# Fitting a minibinder to an archaeal DUF3303 protein

How do you cover an oily patch of protein surface when it is ringed with charge? That is the problem posed by this site on a DUF3303 domain-containing protein from Archaea. Its aromatic rings and leucines favor burial, while the lysines among them need water or a polar partner.

Target sequence: MRIYVYDVKAEHSSNPRRVKFFKELFGYAYKWKNKEGKTLKGQKLGLVDFYGCDRAGDSAILVQDEHAEVFNAFFKKYKDIVKCRVFVVVEEENI

Starting minibinder, 91 residues: GDKYYIAAHYAEGDDGELYLVIVLARIDEEGSVDELKAYPLPISDENFEEKVREVVEELKEQAEEEEFSGSISESVEDIVEAALKLAEEAQ

This is the structural model for those sequences.
Amino acid sequence: MRIYVYDVKAEHSSNPRRVKFFKELFGYAYKWKNKEGKTLKGQKLGLVDFYGCDRAGDSAILVQDEHAEVFNAFFKKYKDIVKCRVFVVVEEENI
Amino acid sequence: GDKYYIAAHYAEGDDGELYLVIVLARIDEEGSVDELKAYPLPISDENFEEKVREVVEELKEQAEEEEFSGSISESVEDIVEAALKLAEEAQ
Repeated sequence: MRIYVYDVKAEHSSNPRRVKFFKELFGYAYKWKNKEGKTLKGQKLGLVDFYGCDRAGDSAILVQDEHAEVFNAFFKKYKDIVKCRVFVVVEEENI
Repeated sequence: GDKYYIAAHYAEGDDGELYLVIVLARIDEEGSVDELKAYPLPISDENFEEKVREVVEELKEQAEEEEFSGSISESVEDIVEAALKLAEEAQ
């Protein structure tokens, strides 16, 4: 298991790609109308949902080793606006 | 290569009714998510479990055989079980 600790670079806090980064990683709220004209609101899924990632904090996610390749590529795609440190987890203690 | 997933999430109607939205998604090697299909089902539907199964079967067939030539590694039974568990937690 690996922990990804990330932070948006301060000079990019207003960058539009910041919103795209969070939407792709965590999903986003959206609204639509169904065939009967009812307004529905829901939550589109992000990478953490499809790969079953736990949150370790506000800016930290736990990723199973078998999914590391896609997450490494994802954070590399955003490396111009997001700094990320990856740690190999040896042991997790539940206290 | 692209990978295909069937997953579910909640939605709420403007009347407060809860829906399970079953989606077919494609995720590329860089983590871009493309939601290809989405099927909202009211959780209160009297045939809810049967309809969940029908949607999951249809989406797996579409992914593997018809439009996308993708492979979904999870079985229909595992996907349906996860979806029904999610719906139960909403109630």

The binder presents three strands to the site. They meet L47, F50 and Y51 in a helical part of the target, Q43, K44 and L45 in a loop, and W32, K38 and L40 in the target's own strands.

Every structure and binding outcome here comes from computation, not experiment. A script chooses the replacements, always in the binder, and each mutant is built on and compared with the running best, initially the starting design.

## 1. V21G

Is it true that V21G binds more poorly than the starting design?

Prediction: Yes, far more poorly.

Binder V21, on strand 2, rests against target W32. With glycine there, no reliable bound arrangement emerges. Glycine offers the ring no side chain and also makes a strand more flexible, so either effect could be responsible. Valine stays.

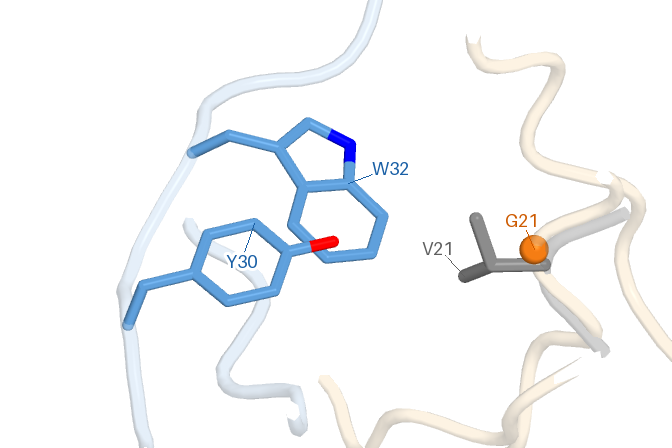
V21G, with the old side chain in gray, the new residue in orange, and target Y30 and W32 in blue. Dashes in these pictures mark polar contacts in a single prediction; the description keeps to bonds found in a majority of the models.

## 2. E35A

Does binding get worse or better with E35A?

Prediction: Much worse, most likely.

Binder E35, on strand 3, forms a salt bridge with target K44. Alanine cannot pair with a lysine, and the mutant cannot be placed on the target with confidence. The charge pair probably helps position the binder, and glutamate is kept.

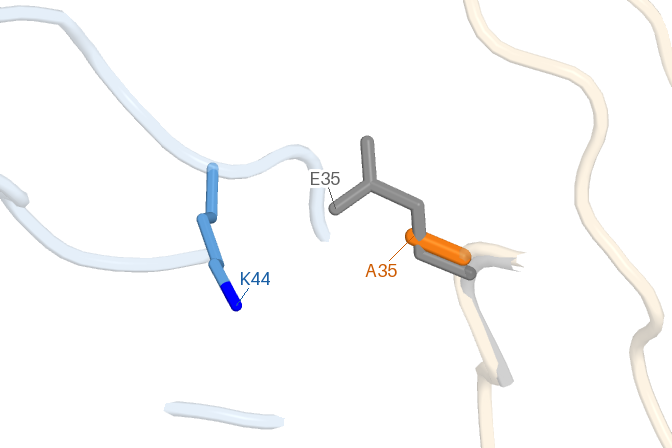
E35A beside target K44.

## 3. H9S/Y10N/S32D/I43M

Does H9S/Y10N/S32D/I43M bring about stronger binding?

Prediction: No, binding weakens sharply.

In the running best, binder H9 hydrogen-bonds to target Y30 and lies against Q43 and L45, while binder S32 hydrogen-bonds to target K77. Binder Y10 only grazes the target, and I43 makes no lasting contact. The mutant has no dependable docked structure, so the blame cannot be assigned. All four replacements are dropped.

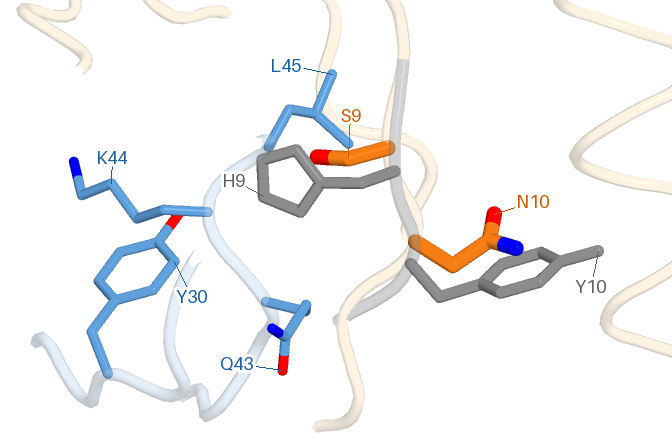
H9S and Y10N laid onto the earlier design's pose, with target Y30, Q43, K44 and L45.

## 4. E29P

Would E29P strengthen the binder's grip?

Prediction: No, binding stays roughly where it was.

Whether glutamate or proline, this loop residue just brushes target V70 and A73. Elsewhere, binder H9 gains packing against target Y30, to no clear benefit. The loop seems to tolerate proline's rigid backbone, but the starting design remains the running best.

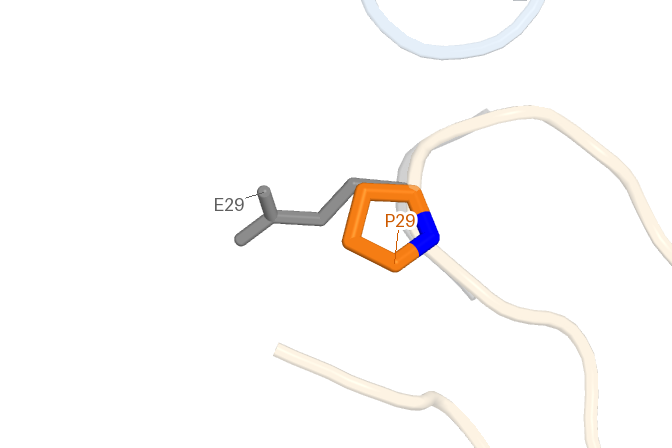
E29P, with no target residue near enough to draw.

## 5. Y5R

Is Y5R a poorer binder than the running best?

Prediction: No, it binds more strongly.

Binder Y5, on strand 1, sits against target F50 and Y51 and hydrogen-bonds to Y51. Arginine keeps contact with both rings but bonds to the backbone of F50 instead. Its long stem and hydrogen-donating tip plausibly suit a helix offering both aromatic surface and a backbone oxygen.

Other contacts shift too. Binder H9 loses its bond to target Y30 and meets W32, binder V23 reaches target L45, and binder D14 adds a bond to the backbone of target T39. Y5R is carried forward.

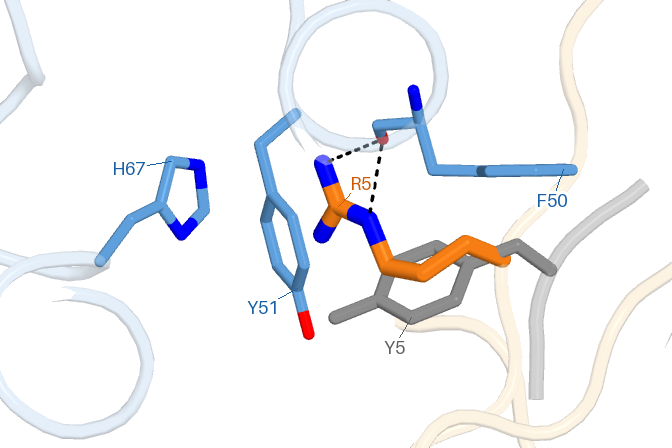
Y5R with target F50, Y51 and H67.

## 6. R5K/A8L/E30H/S32A

Is binding worse or better with R5K/A8L/E30H/S32A?

Prediction: Far worse, most likely.

Binder K5 still covers target F50 and Y51 but lacks arginine's backbone bond. S32A gives up a hydrogen bond to target K77, E30H preserves its contacts with that lysine, and A8L loses a faint touch on target L45. Binder H9 also parts from target W32, and binder I27 from target L47. The missing bond at position 5 is a reasonable suspect, though it is not tested alone. The mutant is set aside.

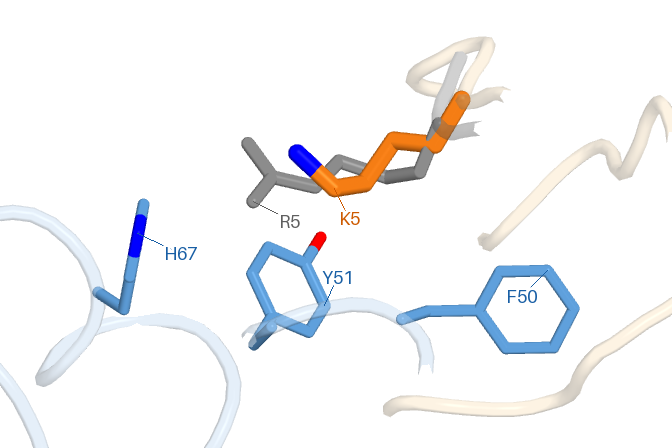
R5K with target F50, Y51 and H67.

## 7. V23T

Does V23T produce stronger binding than the running best?

Prediction: No, binding weakens greatly.

Binder V23, on strand 2, contacts target L45 and F50. Threonine retains only F50, and binder H9 slips off target W32. Valine and threonine have nearly the same shape, so the likely cause is polarity: a hydroxyl is costly to bury among greasy side chains. Valine is retained.

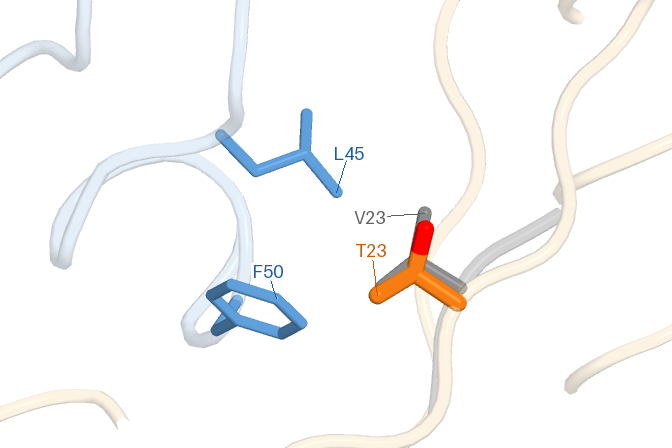
V23T next to target L45 and F50.

## 8. A7V

Would A7V tighten the hold on the target?

Prediction: No, it weakens the grip.

Both alanine and valine at this strand 1 position touch target F50. The losses appear elsewhere: binder H9 leaves target W32 and its bond to the Q43 backbone, and binder Y19 loses its bond to target K38. The extra bulk may nudge the sheet out of its fit. Alanine stays.

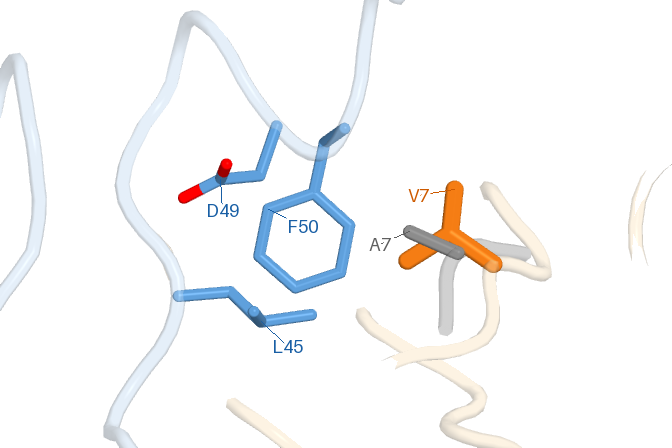
A7V with target L45, D49 and F50.

## 9. D28M

Is it true that D28M binds less well?

Prediction: No, binding is comparable.

This strand 2 position only skims target V70 with either side chain, so methionine apparently finds little to bury itself against. Binder I27 loses contact with target L47, and binder E35 its bond to the backbone of target L45, without evident cost. The running best is unchanged.

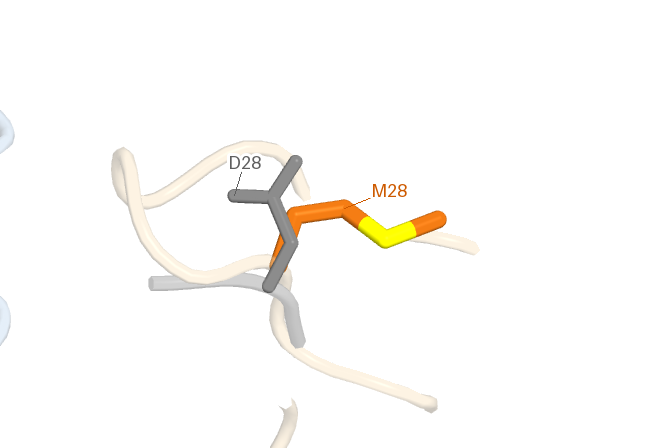
D28M, with no target residue within drawing range.

## 10. A8Q/Y10H/E17D/S32H

Which way does binding move with A8Q/Y10H/E17D/S32H?

Prediction: Most likely neither way.

Binder positions 8, 10 and 17 make only glancing contact before and after. S32H removes the hydrogen bond to target K77, and contacts with target K38 and L47 also thin out, while binder H9 picks up target G42. Unless the replacements compensate for one another, the S32 bond looks dispensable. None is adopted.

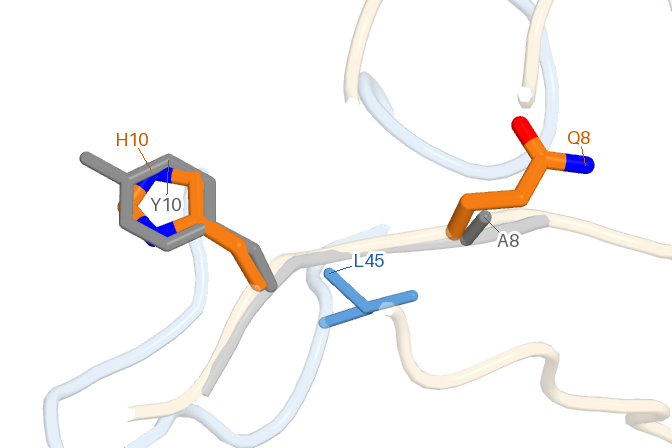
Y10H and A8Q near target L45.

## 11. H9S/V33I/A38R/Y39E

Does H9S/V33I/A38R/Y39E lead to stronger binding?

Prediction: Yes, stronger binding results.

On strand 3, binder V33 touches only target F50, whereas the longer isoleucine also reaches G46 and L47. Binder A38 has no steady partner, but arginine lies against target Y30 and W32 and hydrogen-bonds to the Q43 backbone, despite the nearby positive charge of target K44. Binder position 39 stays out of contact.

H9S gives up packing on target W32 and L45 and that same Q43 bond, while still touching Q43. Perhaps the small serine leaves room for arginine to take over histidine's job, a substitute missing from mutant 3. No replacement is isolated here, and all four are carried forward.

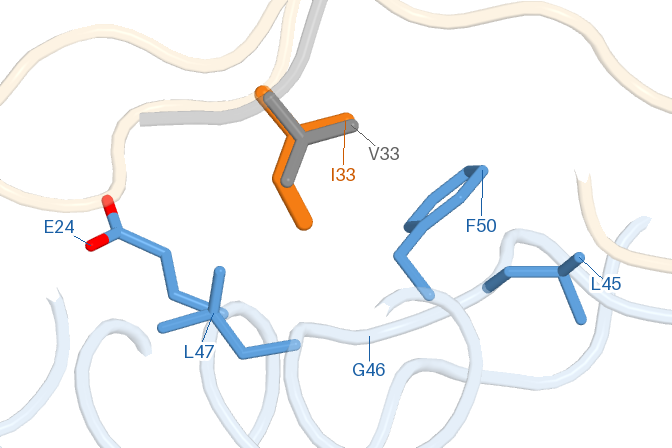
V33I among target E24, L45, G46, L47 and F50.

## 12. G13A

Would G13A give a firmer grip?

Prediction: No, binding stays about level.

Binder G13, on strand 1, lightly touches target T39 and L40, and alanine extends that touch to K38. Binder E17 gains a salt bridge with target K38, while binder D14 and D15 stop packing against it and D14 loses a bond to target T39. These shifts may simply cancel. Glycine remains.

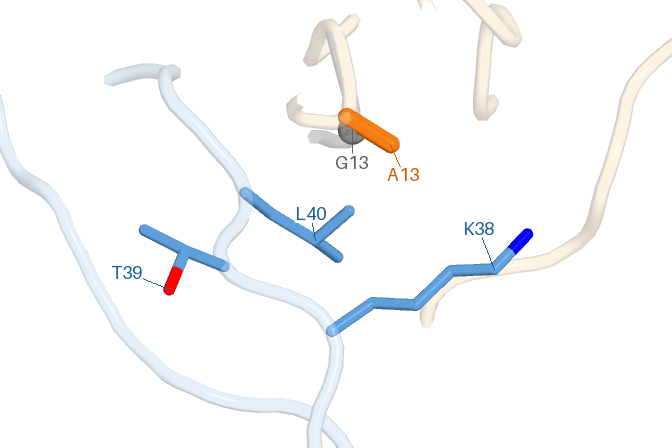
G13A with target K38, T39 and L40.

## 13. E67A

Should we expect poorer binding from E67A?

Prediction: No, binding is comparable.

Neither glutamate nor alanine at this binder loop position has a persistent contact with the target, so the charge probably matters little to the interface. The replacement is not kept.

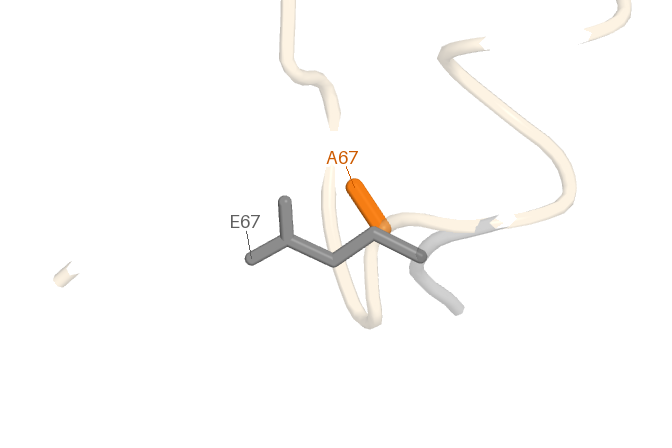
E67A, with no target residue close enough to show.

## 14. R5W/G13F/I33Q/E74Q

Does R5W/G13F/I33Q/E74Q make binding worse or better?

Prediction: Much worse, most likely.

Binder W5 covers target F50, Y51 and H67, but trades the F50 backbone bond for one to Y51. Binder F13 presses against target K38 and L40. Binder Q33 keeps isoleucine's neighbors and bonds to the backbone of target E24, while binder Q74 newly grazes target F50.

Against these additions, binder A11 and V21 lose target W32, and binder Y19 loses target L40. Bulky phenylalanine may pry that region open, or polar glutamine may suit its oily surroundings badly; the effects cannot be separated. The running best stands.

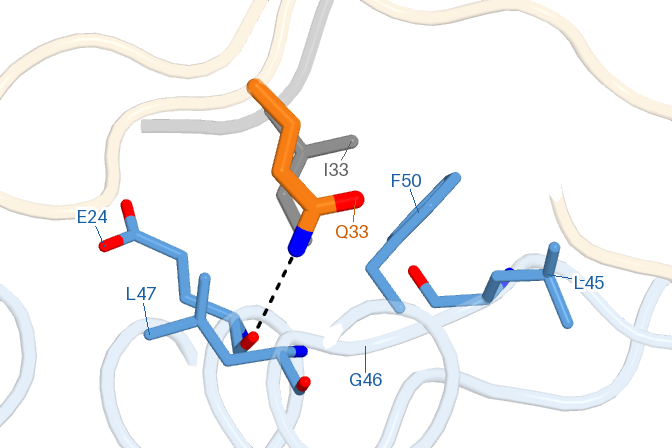
I33Q among target E24, L45, G46, L47 and F50.

## 15. S32T

Does S32T bring stronger binding?

Prediction: No, it roughly matches the running best.

Serine and threonine both carry a hydroxyl, and either one hydrogen-bonds from strand 3 to target K77. The added methyl group seems to contribute little, and serine stays.

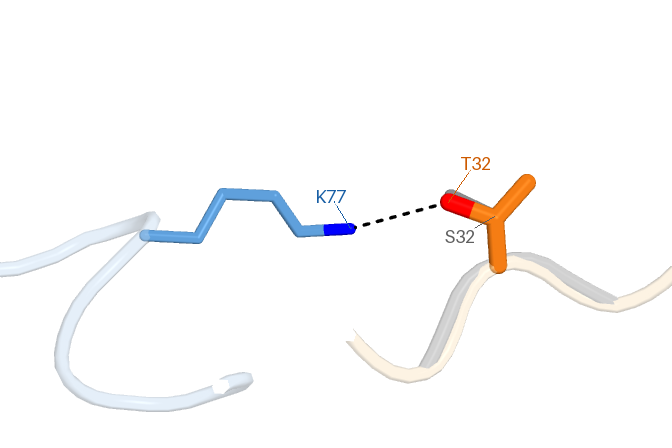
S32T beside target K77.

## 16. I72V

Would I72V strengthen the binder's hold?

Prediction: Yes, it strengthens binding.

The replacement trims one carbon from a binder loop residue that has no steady contact with the target before or after. The contacts do not explain the result. I72V joins the running best.

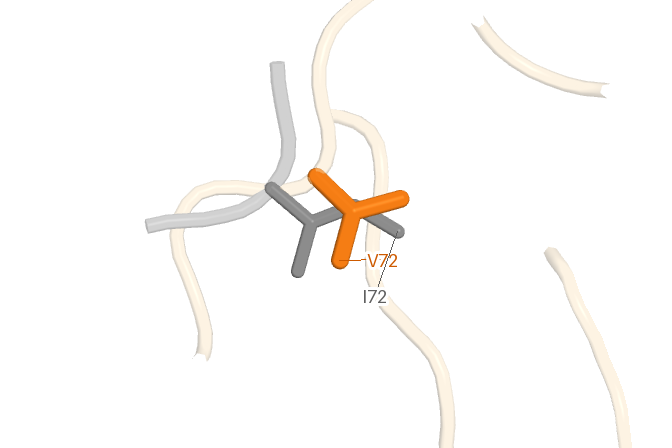
I72V, with no target residue near enough to appear.

## 17. E30Q

Is it true that E30Q binds more poorly than the running best?

Prediction: No, the two are comparable.

Binder E30, in a loop, leans on target K77 and hydrogen-bonds to it through its own backbone. Glutamine loses the packing but keeps the bond, which suggests that a negative charge is unnecessary here. E30Q is not adopted.

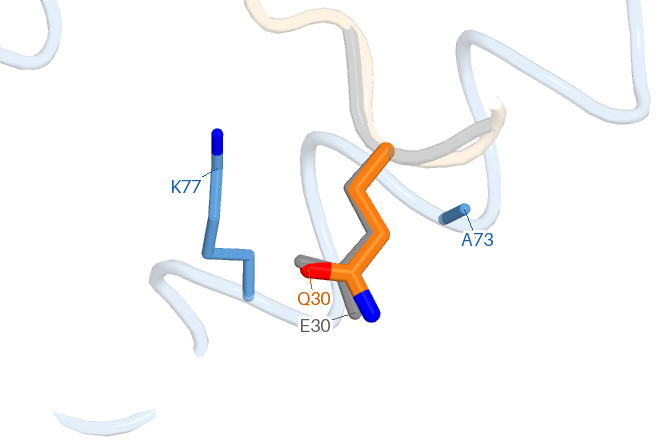
E30Q with target A73 and K77.

## The overall best design

The best design is mutant 16, which carries Y5R/H9S/V33I/A38R/Y39E/I72V. It is predicted to bind far better than the start, and its interface is modelled with confidence.

Final sequence: GDKYRIAASYAEGDDGELYLVIVLARIDEEGSIDELKREPLPISDENFEEKVREVVEELKEQAEEEEFSGSVSESVEDIVEAALKLAEEAQ

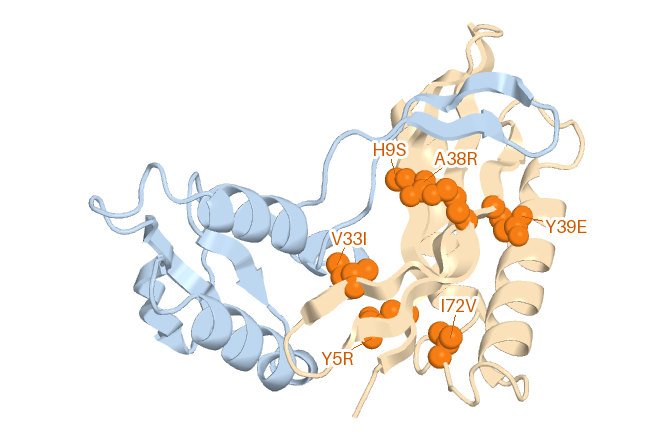
The final complex, with the target in pale blue, the binder in pale orange, and side chains that differ from the start as orange spheres.

## What this target wants from a binder

The predictions favor a closely fitted nonpolar surface over target L45, L47, F50 and Y51, supplied by binder A7, V23, A25, I27 and I33. At binder position 5, they favor arginine, which combines packing against the rings with a bond to the target backbone.

Around target W32 and L40, the favored surface is binder A11, Y19, V21 and P40. Binder R38 adds aromatic contact and a backbone bond, although its benefit is seen only together with S9, I33 and E39.

Polar contacts complete the fit. Binder E35 pairs with target K44 and binder D15 with target K38, while binder E12 and D14 bond backbone to backbone with target K41 and T39. Binder positions 28, 29, 30 and 67 accept the single replacements tried, as does 32 with threonine. Valine is favored at 72 for reasons the contacts do not reveal.

The predictions argue against stripping the side chain from binder V21, removing the acid at E35, making V23 polar or enlarging A7. They also suggest caution with groups of bulky replacements that gain new contacts while the existing packing on target W32 and L40 comes apart.